Biochemist: The target is a type II toxin-antitoxin system RelB/DinJ family antitoxin from Coriobacteriia: MRIDADLKAAFEGTLRGIGVDPTCAMRSFAFQIVLEGSIPFDPVDAGFEAGGKTAVTSVKIPEDVAGEMESVLKGLGTNFSQAVRLLALQTTALGGMPFAAGIPREAS

The starting binder is an antibody Fv: VH: EVQLVQSGAEVKKPGSSVKVSCKASGGSFRSFILSWVRQAPGQGLEWMGAINLRRGKTNYAQKFQGRVTITADESTSTAYMELSSLRSEDTAVYYCARRELRRSNLSYWGQGTLVTVSS VL: NFMLTQPHSVSESPGKTVTISCTRSSGNIGNAFVQWYQQRPGSAPTTVIYEDNKRPSGVPDRFSGSIDSSSNSASLTISGLKTEDEADYYCQSGGGGQLGLIFGGGTKLTVL

Here is the predicted structure of the unmutated complex.
């Protein structure tokens, strides 16, 4: 998926500054969307302006979780790329995760 | 079965407030999102706001921001919508309706509450 | 934000087929699920189509939903029209990421 490069850098920098892995944050976010049937926070109007450059990010989400998450998001009129954009905006604005992660730690 | 029962019709004066209740029975109270939708006489459906009952999270239409408050009381399985600073244009039938967390539609609707705002 | 535009009214004879359109003003109709509700006078709405083309239990298979990306619209099609189908019909999509909902303006179906 594509995201503004400056926003991605701010998001990842914020998470790493508090000791959270960005890939784990995005997986927890996907699972939380399914658990709640919605985006799990109230977005602030942060007024972030895109720098015009895009960056590509990818995250592996278990196929069944991804399918259910995409169905929830489509019902809300959005998609995972836009939901991650909201997550990045909110995380950057708060200086931390905007929701409590409810996903167990991943085992290999 | 799931049922949503709303409070009775109300007649209000301009400038006052109204609080409509919606009692849910059947199923888990925390397992859905509850929307409030109104319909003025002869007009279409208008979304006002919603609450995610699992989190207590609310979301309001911009048109009603600052005038509408949606709350819930889990102990009585009842949600409430309060609309303040009433005007004649707020005369409408007010519905509560629920969305299952795994579905995108409003699958169950209350019977509606007529609120009439007149001098 | 976007609007969903429906014809104000449609009419058709019993036994015939009617199609009610729902055109999205901006953004792609296919990127959000479309629901369809039926409302008879004096009654609350009920779902006849959800998630573009699915029918709830108890809704007859003569009700169908479709999406047309080229016209940026959704359609509700009712075949084998019955007098009991006379109602107002509303399309609905999610408003773009939060709990918000966008309804079409509604279509009055008359069965003559």
């Amino acid at each position: 998926m594509r995201i503004d490069a400056d926003l991605k850098a701010a998001f990842e920098g914020t998470l790493r500054g508090i000791g959270v892995d960005p890939t784990c944050a995005m997986r927890s976010f996907a699972f939380q969307i399914v658990l709640e049937g919605s985006i799990p926070f109230d977005p602030v109007d942060a007024g972030f302006e895109a720098g015009g450059k895009t960056a590509v990010t990818s995250v592996k989400i278990p196929e069944d979780v991804a399918g259910e998450m995409e169905s929830v998001l489509k019902g809300l009129g959005t998609n995972f790329s836009q939901a991650v954009r909201l997550l990045a905006l909110q995380t950057t604005a708060l200086g931390g995760m905007p929701f409590a992660a409810g996903i167990p730690r991943e085992a290999s | 079965e799931v049922q949503l029962v709303q409070s009775g019709a109300e007649v209000k004066k301009p400038g006052s407030s109204v609080k409509v209740s919606c009692k849910a029975s059947g199923g888990s109270f925390r397992s859905f999102i509850l929307s409030w939708v109104r319909q003025a006489p002869g007009q279409g459906l208008e979304w006002m706001g919603a609450i995610n009952l699992r989190r207590g999270k609310t979301n309001y239409a911009q048109k009603f921001q600052g005038r509408v408050t949606i709350t819930a009381d889990e102990s009585t399985s009842t949600a409430y919508m309060e609309l303040s600073s009433l005007r004649s244009e707020d005369t409408a039938v007010y519905y509560c309706a629920r969305r299952e967390l795994r579905r995108s539609n409003l699958s169950y609707w209350g019977q509606g509450t007529l609120v009439t705002v007149s001098s | 934000n976007f609007m969903l535009t429906q014809p104000h009214s449609v009419s058709e004879s019993p036994g015939k087929t009617v199609t009610i359109s729902c055109t999205r003003s901006s953004g792609n109709i296919g990127n959000a699920f479309v629901q369809w509700y039926q409302q008879r006078p004096g009654s609350a709405p009920t779902t006849v189509i959800y998630e573009d083309n699915k029918r709830p239990s108890g809704v007859p298979d003569r009700f169908s939903g479709s999406i047309d990306s080229s016209s940026n619209s959704a359609s509700l099609t009712i075949s084998g029209l019955k007098t009991e189908d006379e109602a107002d019909y509303y399309c609905q999509s999610g408003g773009g990421g939060q709990l918000g909902l966008i309804f079409g303006g509604g279509t009055k179906l008359t069965v003559l």

Where do they meet?

Structural biologist: Mainly along two stretches of the target, Leu35 to Pro43 and Ser71 to Thr78, each running from a helix into a loop. The loop from Ala100 to Ala107 lies alongside. All structures and binding changes here are computed predictions, not observations. Binder residues carry H: or L: for the heavy or light chain, target residues have no prefix, and numbering is sequential along each chain.

Biochemist: The starting design is our current lead, and its H:Ser104, in CDR-H3, just grazes Gly75. Tell me what H:S104D does to predicted affinity.

Structural biologist: Lowers it sharply, and the candidate has no reliable bound pose. A carboxylate may be costly to bury beside a glycine, which offers no compensating charge.

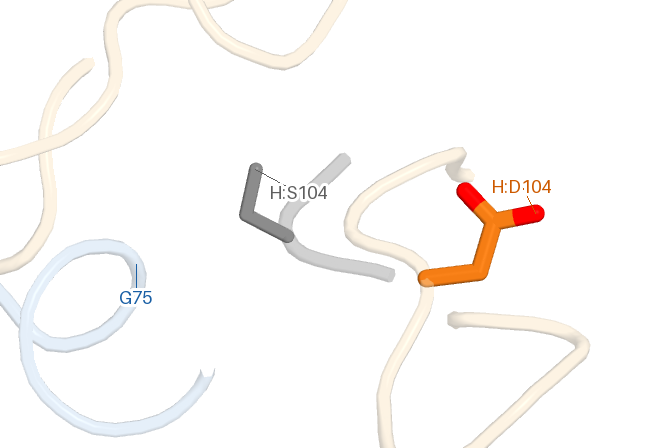
H:S104D near Gly75, laid onto the earlier design's pose, with the old side chain gray, the new one orange and the target's residues blue. Dashes in these pictures mark polar contacts in a single prediction; a bond that most other predictions lack is treated as absent in the text.

Biochemist: L:Glu51, in CDR-L2, only brushes Ser71. True or false: L:E51T changes predicted binding very little.

Structural biologist: True. Threonine finds no steady partner, while H:Arg55 loses its contacts with Pro40 and H:Lys57 stops packing against Asp42. The contacts don't explain why those losses cost so little. The change isn't kept.

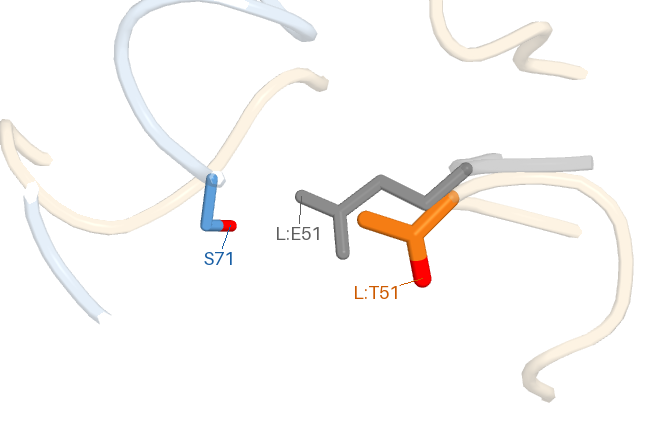
L:E51T beside the target's Ser71.

Biochemist: H:Arg54, in CDR-H2, hydrogen-bonds to the backbone of Leu35. Quick check on H:R54L: gain, loss, or wash?

Structural biologist: A predicted gain, and this becomes the current lead. Leucine gives up that bond but rests against Glu36 and Pro104, and H:Arg30 gains a hydrogen bond to the Pro104 backbone. A compact nonpolar side chain probably suits the proline ring better than a long, charged one.

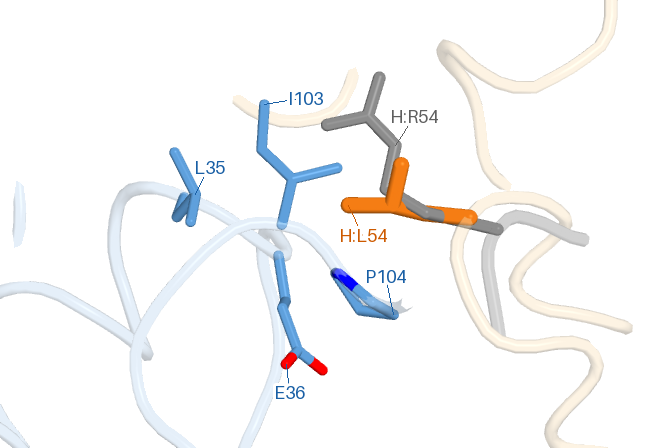
H:R54L with the target's Leu35, Glu36, Ile103 and Pro104.

Biochemist: L:Phe33, in CDR-L1, lies against Ser71, Lys74 and Gly75, with a backbone-to-backbone hydrogen bond to Lys74. Would dropping L:F33Q from the panel mean missing a better binder?

Structural biologist: No, drop it; predicted binding declines steeply. No dependable pose emerges. The flat ring likely covers this helix end in a way that flexible, polar glutamine cannot.

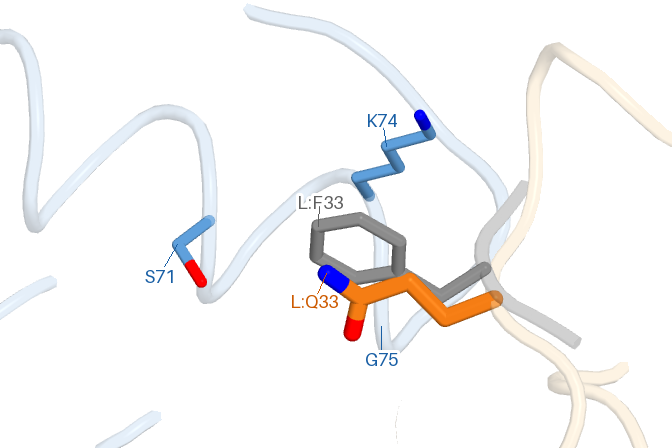
L:F33Q with the target's Ser71, Lys74 and Gly75.

Biochemist: In the current lead, H:Lys57 of CDR-H2 sits against Asp42 and forms a salt bridge with it. What does H:K57L do to affinity?

Structural biologist: Leaves it about unchanged in the prediction. Leucine packs against Phe41 and Asp42, while the salt bridge goes, as does L:Gly97's backbone bond to Leu76. Added packing may offset the lost polar contacts. Lysine stays in the current lead.

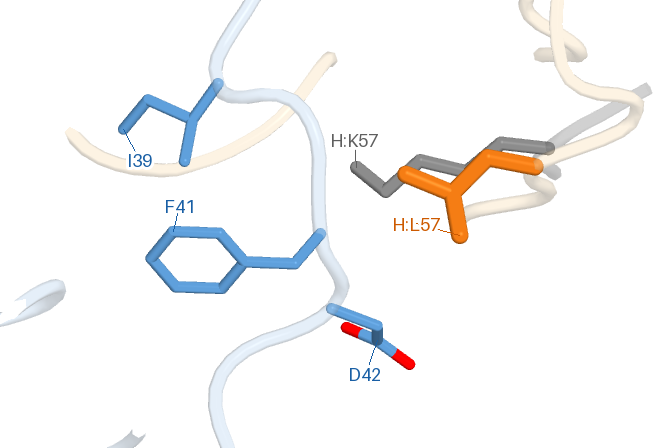
H:K57L with the target's Ile39, Phe41 and Asp42.

Biochemist: H:Ile33, in CDR-H1, lightly touches Glu36, Gly37 and Ser38. True or false: H:I33V makes little difference to modelled binding.

Structural biologist: True. The smaller valine has no persistent target contact, and H:Lys57 picks up a hydrogen bond to the Phe41 backbone. Isoleucine's extra carbon seems to contribute little, and the change isn't carried forward.

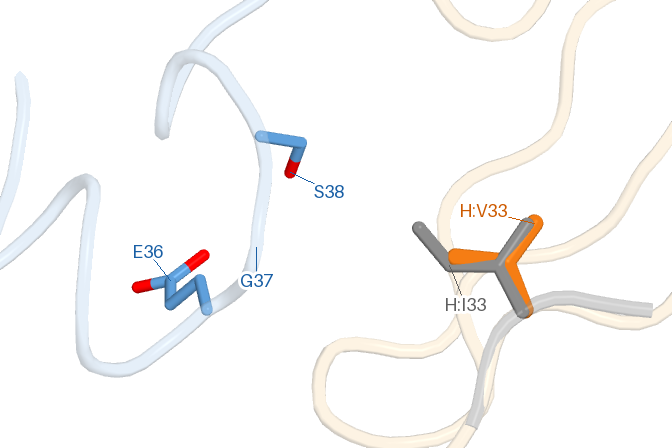
H:I33V with the target's Glu36, Gly37 and Ser38.

Biochemist: H:Asn52, in CDR-H2, hydrogen-bonds to Ser38 and the Glu36 backbone, while H:Leu101, in CDR-H3, presses on Glu36 and Gly37. H:N52D with H:L101N: gain, loss, or wash?

Structural biologist: A large predicted loss, with no trustworthy pose. Aspartate replaces a hydrogen-bond donor with negative charge near Glu36, and asparagine removes nonpolar surface. Either could hurt, but this candidate can't separate them.

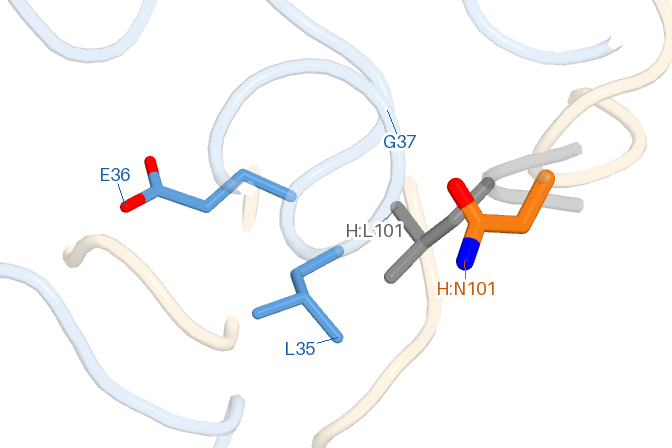
H:L101N with the target's Leu35, Glu36 and Gly37.

Biochemist: H:Arg99, in CDR-H3, donates a hydrogen bond to the Gly37 backbone. If I leave out H:R99S, do I miss a better binder?

Structural biologist: No, it's expected to bind far worse, and its placement is uncertain. Serine is presumably too short to reach the carbonyl that arginine holds.

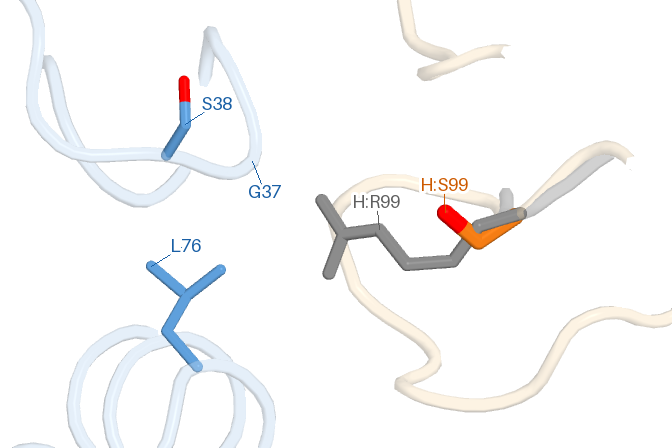
H:R99S laid onto the earlier design's pose, with the target's Gly37, Ser38 and Leu76.

Biochemist: H:Arg55, in CDR-H2, packs against Glu36 and Pro40, salt-bridging the first and hydrogen-bonding the second's backbone. L:Gly97, in CDR-L3, shares a backbone hydrogen bond with Leu76. Tell me what H:R55G plus L:G97R does to affinity.

Structural biologist: Lowers predicted affinity greatly, leaving no convincing pose. Glycine removes the side chain paired with Glu36, while arginine might crowd the light-chain loop. The blame can't be assigned to either alone.

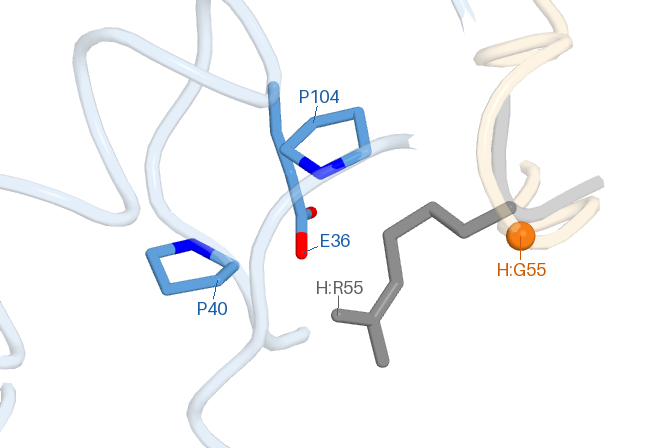
H:R55G with the target's Glu36, Pro40 and Pro104.

Biochemist: Back to L:Phe33, lying over Ser71, Lys74 and Gly75. True or false: compared with the current lead, L:F33E hardly alters binding.

Structural biologist: False; predicted binding deteriorates badly, and the complex can't be placed with confidence. One might expect glutamate to pair with Lys74, but it fares poorly just as glutamine does, suggesting that the ring's packing is what matters.

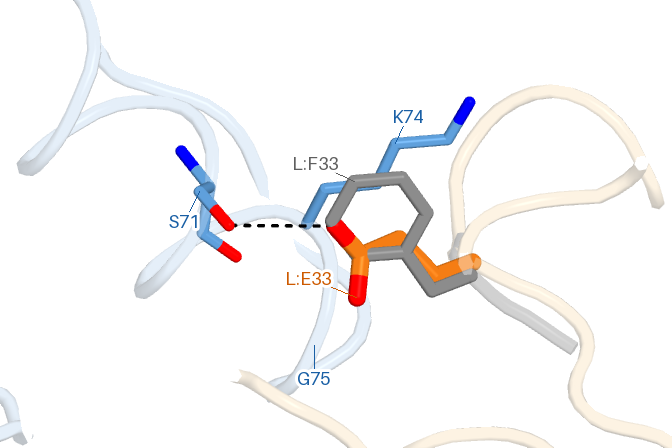
L:F33E with the target's Ser71, Lys74 and Gly75.

Biochemist: H:Lys57 still has its packing and salt bridge with Asp42. Is H:K57R a gain, a loss, or a wash?

Structural biologist: A computed gain, making this the current lead. Arginine lies along Pro40, Phe41 and Asp42 and hydrogen-bonds to the Pro40 backbone. H:Arg55 trades its Pro40 packing for hydrogen bonds to the Ala100 and Gly102 backbones, though L:Asp52 loses a salt bridge with Lys74. Leucine also reaches Phe41 without benefit, so the advantage may lie in combining packing with hydrogen bonding.

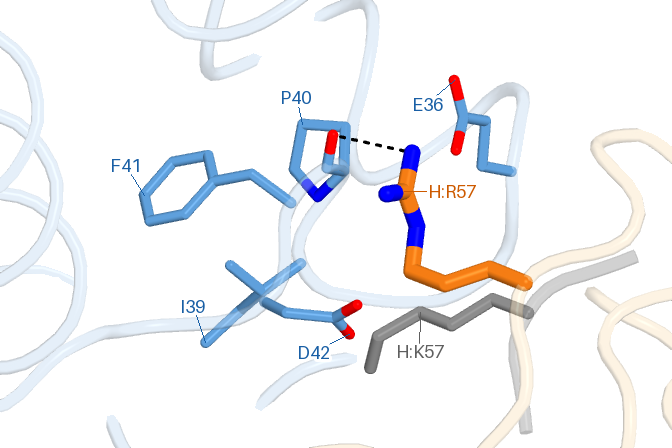
H:K57R with the target's Glu36 and Ile39 through Asp42.

Biochemist: H:Arg102, in CDR-H3, leans on Val34 and salt-bridges Glu68. Would skipping H:R102Y cost me a better binder?

Structural biologist: No, skip it; modelled binding falls a long way. Tyrosine keeps the Val34 contact but cannot supply the salt bridge, which points to the charge as the important feature.

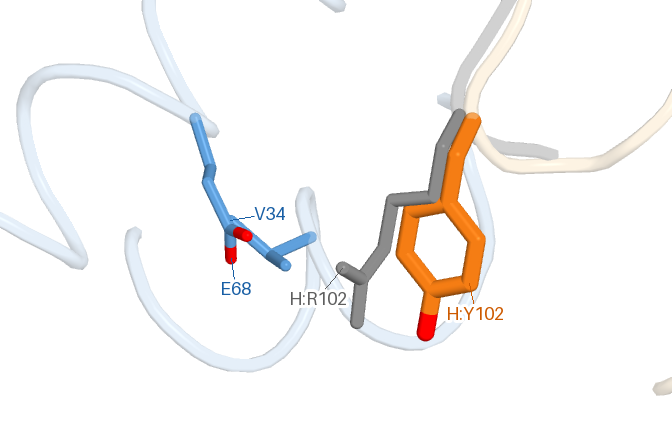
H:R102Y with the target's Val34 and Glu68.

Biochemist: H:Ile33 skims Glu36 through Ser38, and H:Arg57 now holds Pro40 through Asp42. What do H:I33L and H:R57N together do to affinity?

Structural biologist: Lower it substantially, by prediction. Leucine makes no stable contact, and asparagine scarcely reaches Asp42. H:Arg55 gains Phe41 packing and an Asp42 salt bridge but releases Ala100 and Gly102, while H:Leu101 comes off Gly37. Shortening H:Arg57 plausibly unsettles this network, though H:I33L may contribute.

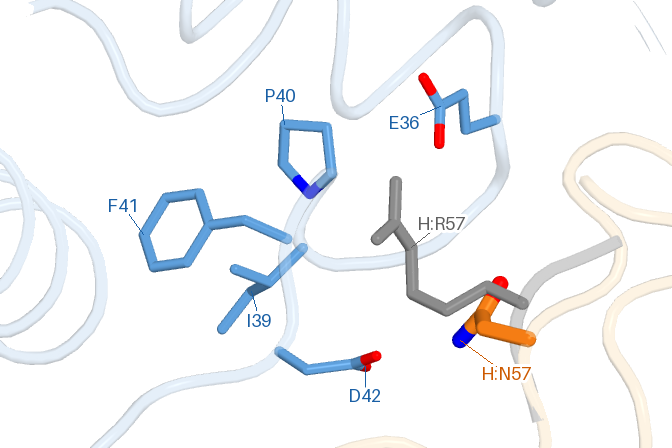
H:R57N with the target's Glu36 and Ile39 through Asp42.

Biochemist: H:Leu101 covers Glu36 and Gly37, and L:Gly94, in CDR-L3, has glancing contact with Gly75, Leu76 and Gly77. Quick check on H:L101W with L:G94Y: gain, loss, or wash?

Structural biologist: A heavy predicted loss. The pose shifts, with tryptophan packing against Ser71 and bonding to it through its own backbone, and tyrosine meeting Leu76 and Gly77. L:Gln98 gains a bond to the Ile39 backbone, but H:Arg55 loses its bonds to Ala100 and Gly102, and H:Arg57 its bond to Pro40. The combined bulk probably displaces the binder.

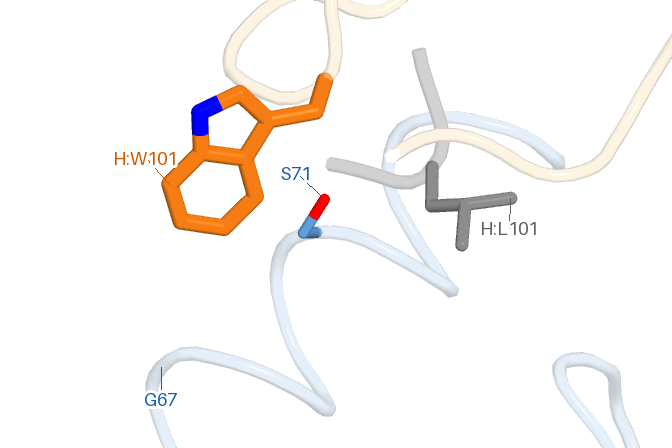
H:L101W with the target's Gly67 and Ser71, the old binder laid onto the new pose.

Biochemist: H:Arg99 still bonds to the Gly37 backbone. True or false: H:R99Y leaves binding much as it is.

Structural biologist: False; computed binding is far weaker. Tyrosine merely brushes Gly75 and Leu76. H:Asn52 also loses its Ser38 bond, H:Leu101 its Glu36 packing and H:Arg102 its Val34 packing. With both serine and tyrosine faring poorly, arginine's reach and hydrogen bonding seem to support the surrounding contacts.

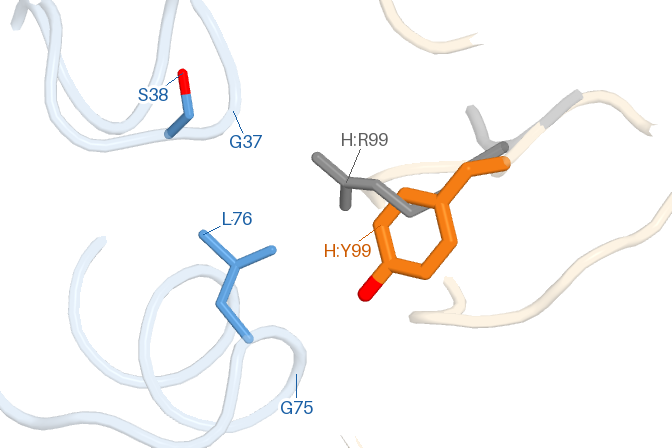
H:R99Y with the target's Gly37, Ser38, Gly75 and Leu76.

Biochemist: In the current lead's CDR-L3, L:Gly97 only grazes Leu76, and L:Gln98 rests on Pro43. Would dropping the candidate with L:G97P and L:Q98K mean missing a better binder?

Structural biologist: Yes, keep it; it's predicted to bind better and becomes the current lead. Proline nestles against Thr78 and Leu86, while lysine retains the Pro43 contact and adds a salt bridge to Asp42. L:Gly30 loses its backbone hydrogen bond to Lys74. New packing, a stiffer loop and charge pairing could each help, but neither change is isolated.

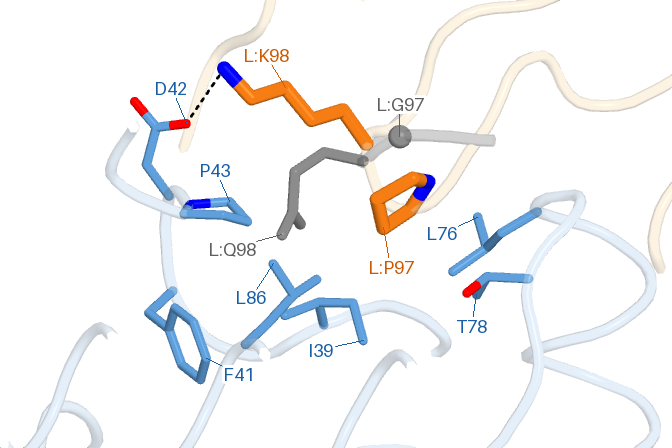
L:G97P and L:Q98K with target residues including Asp42, Pro43, Leu76, Thr78 and Leu86.

Biochemist: Which design ranks best overall?

Structural biologist: The one carrying H:R54L, H:K57R, L:G97P and L:Q98K. It has a confidently modelled interface and is predicted to bind far better than the start. Its sequence is: VH: EVQLVQSGAEVKKPGSSVKVSCKASGGSFRSFILSWVRQAPGQGLEWMGAINLLRGRTNYAQKFQGRVTITADESTSTAYMELSSLRSEDTAVYYCARRELRRSNLSYWGQGTLVTVSS VL: NFMLTQPHSVSESPGKTVTISCTRSSGNIGNAFVQWYQQRPGSAPTTVIYEDNKRPSGVPDRFSGSIDSSSNSASLTISGLKTEDEADYYCQSGGGPKLGLIFGGGTKLTVL

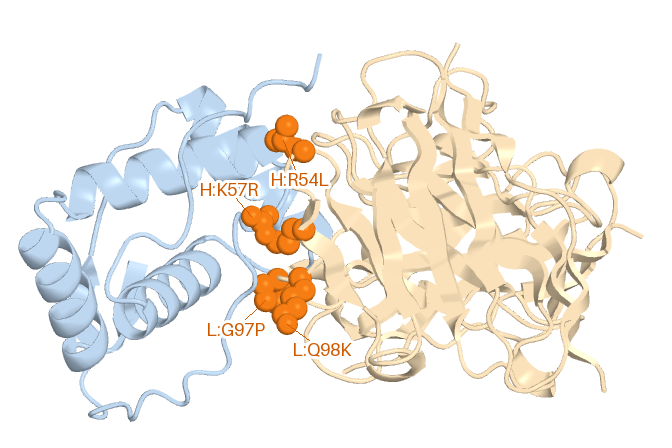
The whole final complex, target pale blue and binder pale orange, with side chains that differ from the start as orange spheres.

Biochemist: So what does this target want from a binder?

Structural biologist: Around Glu36, Asp42 and the exposed backbone between them, the predictions favor positive charges and hydrogen-bond donors. In the best design, H:Arg55 and H:Arg57 both pair with Glu36, L:Lys98 pairs with Asp42, H:Asn52 bonds to Glu36 and Ser38, and H:Arg99 holds Gly37. Arginine is also preferred to tyrosine at H:102, although its Glu68 salt bridge isn't among that design's contacts.

Beside that polar network, they favor well-fitted nonpolar side chains: H:Leu54 by Ile103 and Pro104, H:Leu101 over Glu36 and Gly37, L:Phe33 on the helix end at Lys74, and possibly L:Pro97 against Thr78 and Leu86. There is some latitude for valine at H:33 and threonine at L:51.

They argue against glutamine or glutamate at L:33, aspartate at H:104, and replacing H:Arg99. On the less certain evidence of paired changes, they also disfavor shortening H:Arg55 or H:Arg57, putting an acid at H:52, and crowding H:101 and L:94 with large aromatic rings.